The binder covered a stretch of β-sheet on a MoaF-related domain-containing protein from an uncultured Porphyromonas species, along with a short helix and loop near the end of the chain. On this surface, glutamates and arginines lay among aromatic rings and leucines.

Target sequence: MQASDTTLVGKRLYLSFEGNTSVVEYLSHQQLYWFSKDSIHGEKEGRDTYNALHIEPHVFFVNWVERDGTTVSQILDLRERTCQAFITSNVYSVKKNARVTATLCGKITHIEDSVHLLFE

The starting binder, an antibody Fv: VH: EVQLVQSGAEVKKPGESLRISCKGSGYSSSYFLISWVRQMPGKGLEWMGRILVDDGETNYSPSFQGHVTLSADKSISTAYLQWSSLKASDTAIYYCARVRTPLKYAMSSWGQGTLVTVSS VL: DIQMTQSPSSLSASVGDRVTITCRASQSIRNYLNWYQQKPGKAPKLLIYAADKLQSGVPSRFSGRLSGTDFTLTISSLQPEDFATYYCQQSYKLPWTFGQGTKVEIK

A model of the two together, with the target as the first chain:
């Protein structure tokens, strides 16, 4: 177990889901950067305020809301290198906004530690 | 493709103020991280600082801290570089460049440059 | 601050030559090293990011390599359009810094 596995701050995580790759960089205890790419919707990125719960020594529950109203909740296991994600988004309709949900299982393909040094 | 268009060349006298601009187009994200880079005549490239256009957060190179101001107007996707009092040594070409976090902060797209000439 | 030292400052080469430019970081920057090409009167152009990743649209004759804090840019067979000045730049720690540049001239 590496000492840095007990915090998300300063980490840059590379994530892979079916049809999607993403990068998440934890800039502070309150802010993260995210990047997402898939073949249908292309590339998106942002910086948002996040919430995190440290559930087990290597397991985090993370949540944030994106500018377009998309919500992202993730269970990250830094030891087993897995990510389970629950995503909600708006589907615009003539009669009303409808929320759709998706559950995704993916992998943490790479972790870079101490990335926060880029912002000091 | 992302395009960066800079304001035109300037001829100024020492002590005058100046603001030059860098307008981005061709991207759908409000996340827009811009570096400013100076190139003095016959010299190499110098990183001056960067700004996130979305919220105006800045980081300056120590060599330029207090000498220039970076600012932005996210409503028109524009970054600015400003001097309150120009010096003859400010004569240079100034580039803006879009920084891409997924490319490990490489500067992937560059403006055409703005020549600033400061002479008595 | 992290100093980036390029060598050589300039070189003369012929079309078809293999050209190698070296950049040394004053401390670890992992692979946060980018290479730019600049032709006279033009803005810099990104060639290589993350030490060894080729930017979209850049010819495959360009390649990058790292070993510790030593980084190299190689042009396997120099073309007429490759006569330019090349800069390395670290993006690991603020302030970001450039090497002093290497001018590649026709022999």
């Amino acid at each position: 177990m590496q000492a840095s596995d007990t915090t998300l701050v300063g980490k840059r995580l590379y994530l892979s889901f079916e049809g999607n790759t993403s990068v998440v960089e934890y800039l502070s205890h309150q802010q993260l950067y995210w990047f997402s790419k898939d073949s249908i919707h292309g590339e998106k990125e942002g910086r948002d305020t996040y919430n995190a719960l440290h559930i087990e020594p290597h397991v985090f529950f993370v949540n944030w809301v994106e500018r377009d109203g998309t919500t992202v909740s993730q269970i990250l296991d830094l030891r087993e290198r897995t990510c389970q994600a629950f995503i909600t988004s708006n589907v615009y309709s003539v009669k009303k906004n409808a929320r759709v949900t998706a559950t995704l299982c993916g992998k943490i393909t790479h972790i870079e530690d101490s990335v926060h040094l880029l912002f000091e | 493709e992302v395009q960066l268009v800079q304001s035109g060349a300037e001829v100024k006298k020492p002590g005058e103020s100046l603001r030059i601009s860098c307008k981005g187009s061709g991207y759908s994200s409000s996340y827009f991280l811009i570096s400013w880079v100076r190139q003095m005549p016959g010299k190499g490239l110098e990183w001056m600082g960067r700004i996130l256009v979305d919220d105006g957060e800045t980081n300056y190179s120590p060599s330029f801290q207090g000498h220039v101001t970076l600012s932005a107007d996210k409503s028109i996707s524009t970054a600015y570089l400003q001097w309150s009092s120009l010096k003859a040594s400010d004569t240079a070409i100034y580039y803006c460049a879009r920084v891409r976090t997924p490319l490990k902060y490489a500067m992937s797209s560059w403006g055409q440059g703005t020549l600033v000439t400061v002479s008595s | 601050d992290i100093q980036m030292t390029q060598s050589p400052s300039s070189l003369s080469a012929s079309v078809g030559d293999r050209v190698t430019i070296t950049c040394r970081a004053s401390q670890s920057i992992r692979n946060y090293l980018n290479w730019y090409q600049q032709k006279p009167g033009k803005a810099p152009k990104l060639l290589i990011y993350a030490a060894d990743k080729l930017q979209s649209g850049v010819p495959s004759r360009f390649s990058g390599r790292l070993s510790g804090t030593d980084f190299t840019l190689t042009i396997s067979s120099l073309q007429p359009e490759d006569f330019a000045t090349y800069y390395c730049q670290q993006s690991y720690k603020l302030p970001w810094t450039f090497g002093q540049g290497t001018k590649v001239e026709i022999k």

All structures and effects on binding described here were inferred by computation, not observed in experiments. Binder residues carry H: or L: for the heavy or light chain, and target residues have no prefix. Numbering runs sequentially along each chain and follows no antibody scheme. Each candidate was made from, and compared with, the baseline, meaning the best design up to that point.

The first candidate combined H:P102H in CDR-H3 with L:S91N in CDR-L3 and was expected to be a stronger binder. The proline had rested against F35. Histidine kept that contact, added one with Y33, and hydrogen-bonded through its backbone to R12 and Y33, plausibly helped by the amide hydrogen that proline lacks. L:N91 made a backbone hydrogen bond to H116 where serine had found no lasting partner, although L:Y32 lost its bond to E112. Neither replacement could be credited alone, and both entered the baseline.

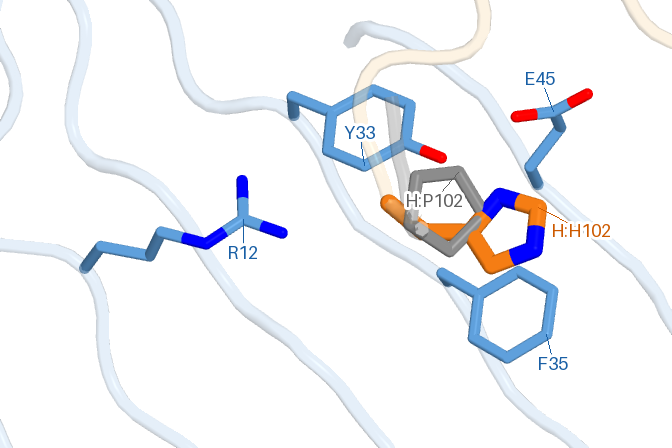
H:P102H beside R12, Y33, F35 and E45, with the old side chain in gray, the new one in orange and target residues in blue. These views use one predicted model apiece and draw its polar contacts as dashes; only those that persist from model to model count as bonds in the text.

With H:Y105S in CDR-H3, a weaker binder was expected. The tyrosine had lain against E25 and H116 and hydrogen-bonded to E25, whereas serine only grazed H116. Its hydroxyl presumably sat too close to the backbone to reach the glutamate. New heavy-chain contacts with L118 and F119 did not compensate.

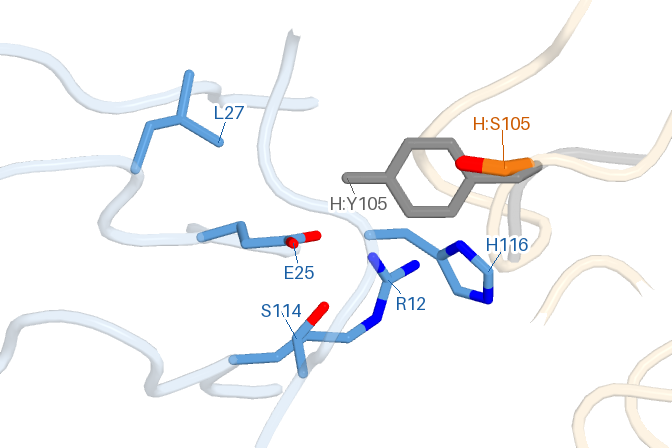
H:Y105S, shown with R12, E25, L27 and H116.

Pairing H:S30G in CDR-H1 with H:Y105F gave what was expected to be a much weaker binder. Glycine gave up most of the serine's contact with R67, while phenylalanine stayed against H116 but lost E25. Either loss could have contributed, and this candidate could not separate them.

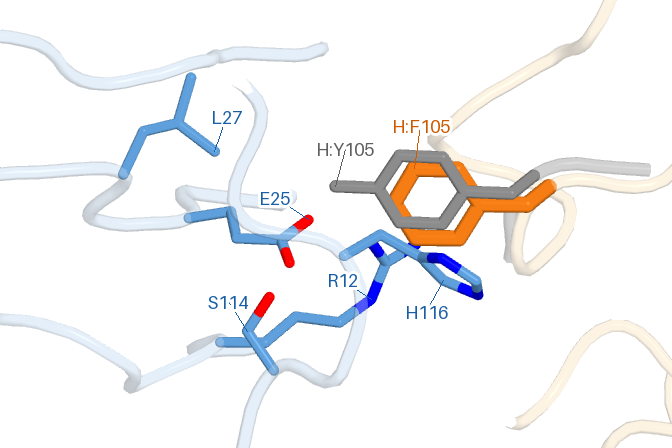
H:Y105F among R12, E25, S114 and H116.

H:R100W, in CDR-H3, was expected to make the binder much weaker. Arginine had formed a salt bridge with E45, but tryptophan merely brushed E43 and E45. A bulky neutral ring was probably a poor substitute for a flexible cation beside these carboxylates.

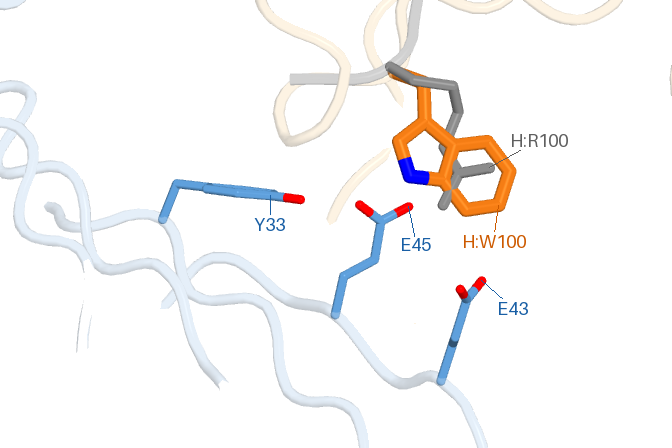
H:R100W near Y33, E43 and E45.

The candidate carrying H:S30D and H:T101K was expected to be a far weaker binder. In the baseline, H:S30 touched R67, and H:T101 in CDR-H3 leaned on Y33 with its backbone bonded to R12. The new complex could not be modelled reliably, so there were no contacts to compare. Repulsion between the lysine and R12 was one possibility, but the aspartate could also have been responsible.

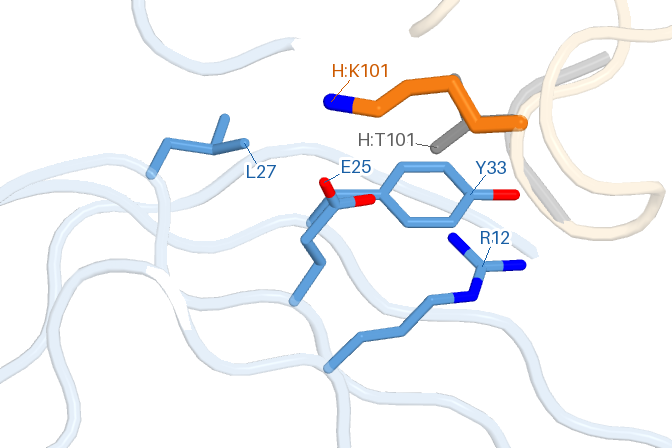
H:T101K with R12, E25, L27 and Y33.

After H:R98N, at the base of CDR-H3, predicted binding was about the same, and the baseline stayed in place. Asparagine lost the arginine's salt bridge to E45, while H:Y105 traded H116 for V115 and F119, and L:Y92 reached L118. This bridge seemed dispensable, perhaps because H:R100 also paired with E45.

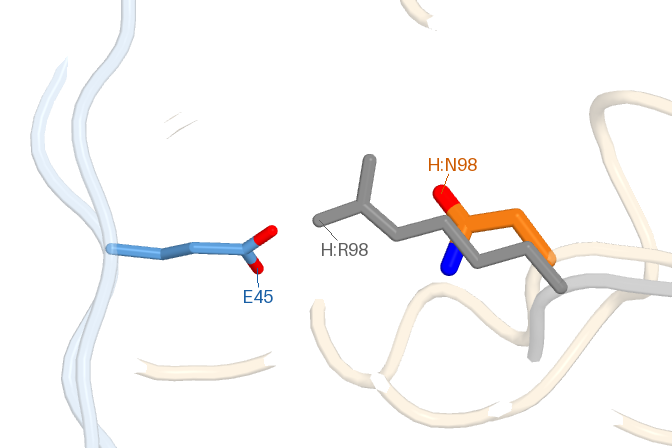
H:R98N and the target's E45.

On its own, H:Y105F was expected to yield a much weaker binder. The ring still met H116, but both the hydrogen bond and the packing with E25 disappeared. Removing the hydroxyl was therefore enough for a large predicted loss without H:S30G, which pointed to the bond with E25 as an anchor. The contacts did not clearly explain why phenylalanine fared worse than serine.

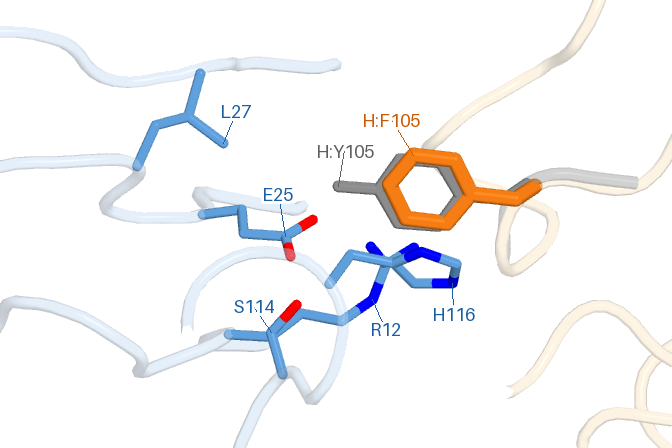
H:Y105F in the neighbourhood of E25, L27 and H116.

For H:Y31N in CDR-H1 together with H:Y105L, the expectation was a weaker binder. H:Y31 had spread across Y33, G46 and R47, and the smaller asparagine retained only Y33. H:L105 touched L117 in place of E25 and H116. Like serine and phenylalanine, leucine failed to bond to E25, though its share of the loss could not be isolated.

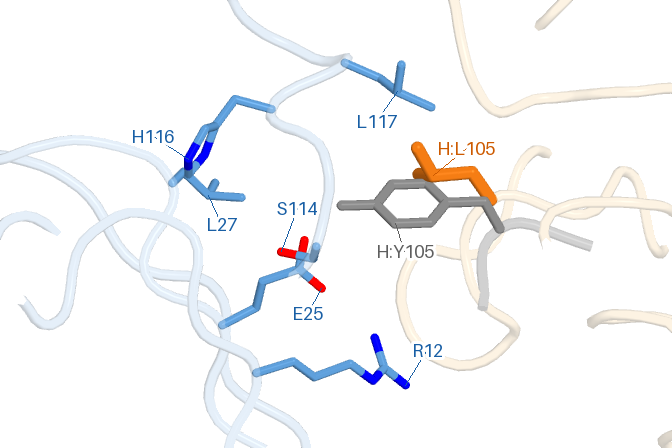
H:Y105L alongside E25, H116 and L117.

H:R50T in CDR-H2, combined with H:R100P, was expected to produce a much weaker binder. Threonine lost the arginine's hydrogen bond to H116 and only skimmed F119. Proline lost the salt bridge to E45, keeping just a faint contact with it and Y33. H:H102 also stopped packing against Y33, as did H:Y105 against E25, so the proline may have distorted CDR-H3, but the two replacements were not tested separately.

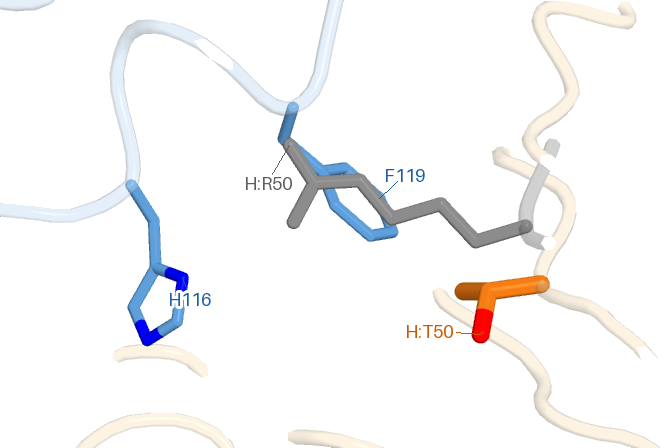
H:R50T next to H116 and F119.

With L:Y32H in CDR-L1, the binder was expected to be neither stronger nor weaker, and the replacement was not kept. Tyrosine had rested on V115, whereas histidine made only glancing contact with H116. L:Y92 shifted from V115 to H116, which H:Y105 released. This edge of the interface appeared able to rearrange at little cost.

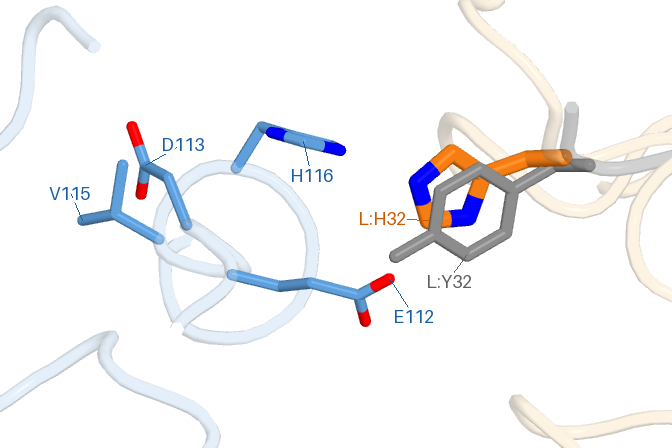
L:Y32H with E112, D113, V115 and H116.

H:K104D reversed a charge in CDR-H3, and a far weaker binder was expected. Lysine had formed a salt bridge with E112, and with aspartate no dependable binding arrangement emerged. The likely reason was that an attraction to the glutamate had become a repulsion.

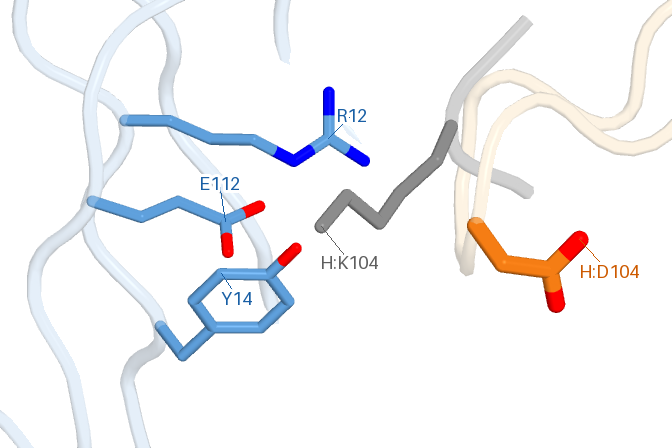
H:K104D near R12, Y14 and E112.

The H:T101V candidate was expected to be a stronger binder. Valine preserved the backbone bond to R12 and the contact with Y33, and also settled against E25. It has threonine's branched shape with a methyl in place of the hydroxyl, which may have better suited the aromatic ring and the glutamate's aliphatic stem. Elsewhere H:D54 gained a salt bridge to R47, while H:Y31 left G46 and H:L52 left R47. This became the baseline.

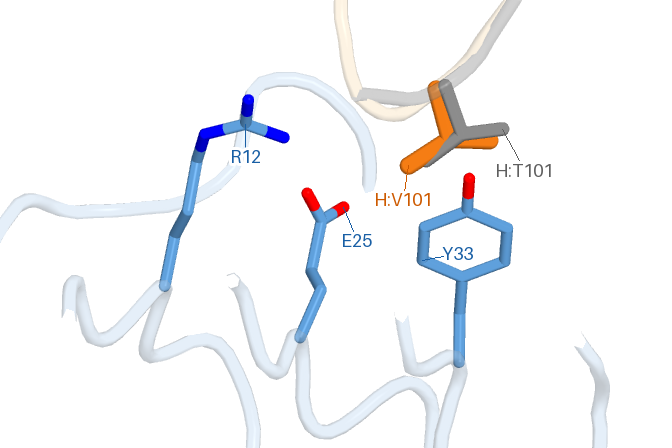
H:T101V amid R12, E25 and Y33.

H:S28Q in CDR-H1 left the expected binding essentially unchanged and was not carried forward. Neither serine nor glutamine engaged the target consistently in this comparison, so the extra length apparently offered little. A new hydrogen bond from L:R30 to the backbone of D113 brought no evident benefit.

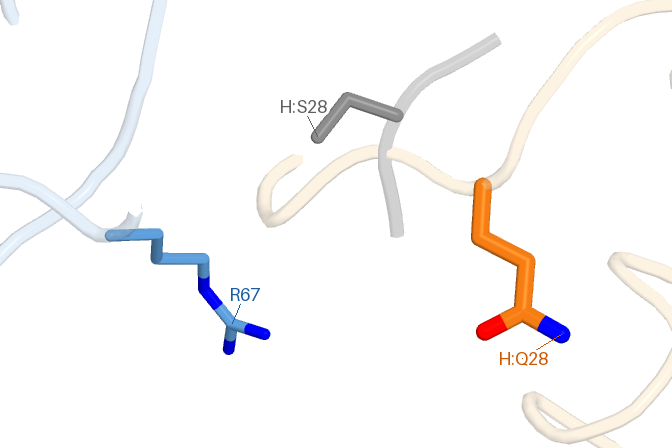
H:S28Q and the target's R67.

L:R30L, in CDR-L1, was expected to give a stronger binder and joined the baseline. Arginine had been in marginal contact with D113 and leucine had no regular partner, so the local contacts did not explain the gain. Farther away, H:Y31 reached L27, H:R50 bonded to the backbone of L117 and H:N59 met F119, while L:Y32 lost V115. The benefit may have come from a small shift in how the whole Fv sat.

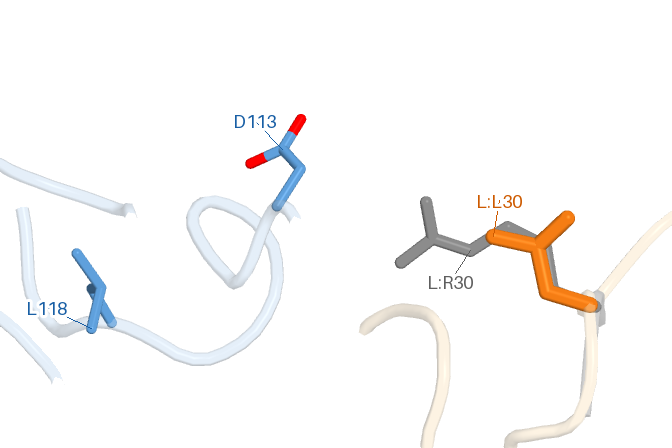
L:R30L, shown with D113 and L118.

From H:T58I in CDR-H2, a weaker binder was expected. Threonine had only brushed F119, and isoleucine made no persistent contact. However, H:L52 and H:N59 both came away from F119, and L:W96 from L117. The threonine may have mattered indirectly, by positioning its neighbours against the target's hydrophobic tail.

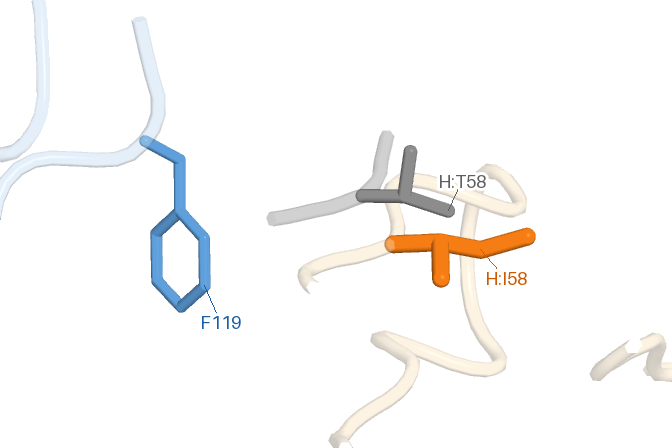
H:T58I and the target's F119.

H:L52R, in the same loop, was expected to make a weaker binder. Arginine kept the leucine's contact with F119 but also pressed against R47, bringing like charges together. H:D54 lost its packing against R47, H:Y31 left L27, and H:R50 lost its bond to L117. Repulsion probably unsettled a region better served by the loop's acidic residues.

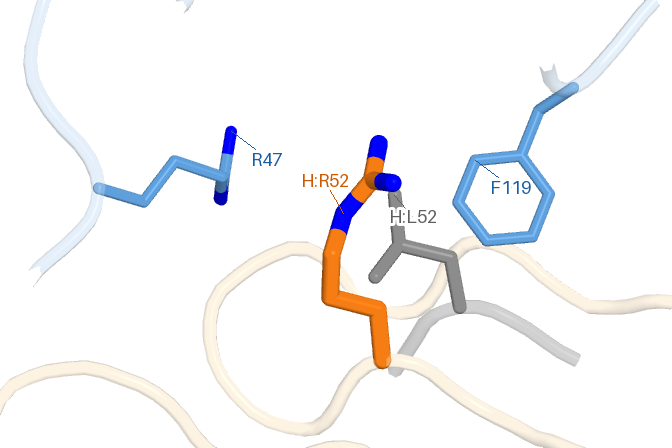
H:L52R beside R47 and F119.

The best design overall carried H:T101V, H:P102H, L:R30L and L:S91N. It was expected to be a much stronger binder than the starting Fv, and its interface was modelled with confidence.

Final sequence: VH: EVQLVQSGAEVKKPGESLRISCKGSGYSSSYFLISWVRQMPGKGLEWMGRILVDDGETNYSPSFQGHVTLSADKSISTAYLQWSSLKASDTAIYYCARVRVHLKYAMSSWGQGTLVTVSS VL: DIQMTQSPSSLSASVGDRVTITCRASQSILNYLNWYQQKPGKAPKLLIYAADKLQSGVPSRFSGRLSGTDFTLTISSLQPEDFATYYCQQNYKLPWTFGQGTKVEIK

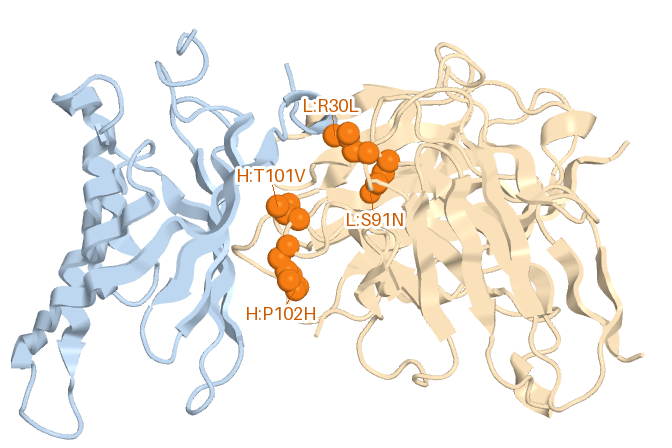
The whole final complex, with the target in pale blue, the binder in pale orange and the side chains that differ from the start as orange spheres.

Against this target, the predictions favored a CDR-H3 that matched the sheet in charge and hydrogen bonding. That meant positive side chains at H:100 and H:104 for E45 and E112, and a tyrosine at H:105 whose hydroxyl reached E25. Between them, a small branched hydrophobe at H:101 and histidine at H:102, the latter introduced only together with L:N91, covered Y33 and F35 while their backbones bonded to R12. In CDR-H2, the favored design set aspartates at H:54 and H:55 against R47 and an uncharged leucine at H:52 against F119. H:L33, H:R50, H:N59 and L:W96 helped enclose L117 and F119, and leucine was preferred to arginine at L:30.

H:28, H:98 and L:32 tolerated the replacements tried. The predictions argued against placing like charges near E112 or R47, removing the charge at H:100, giving up the tyrosine at H:105, or putting isoleucine at H:58 beside the residues that held F119.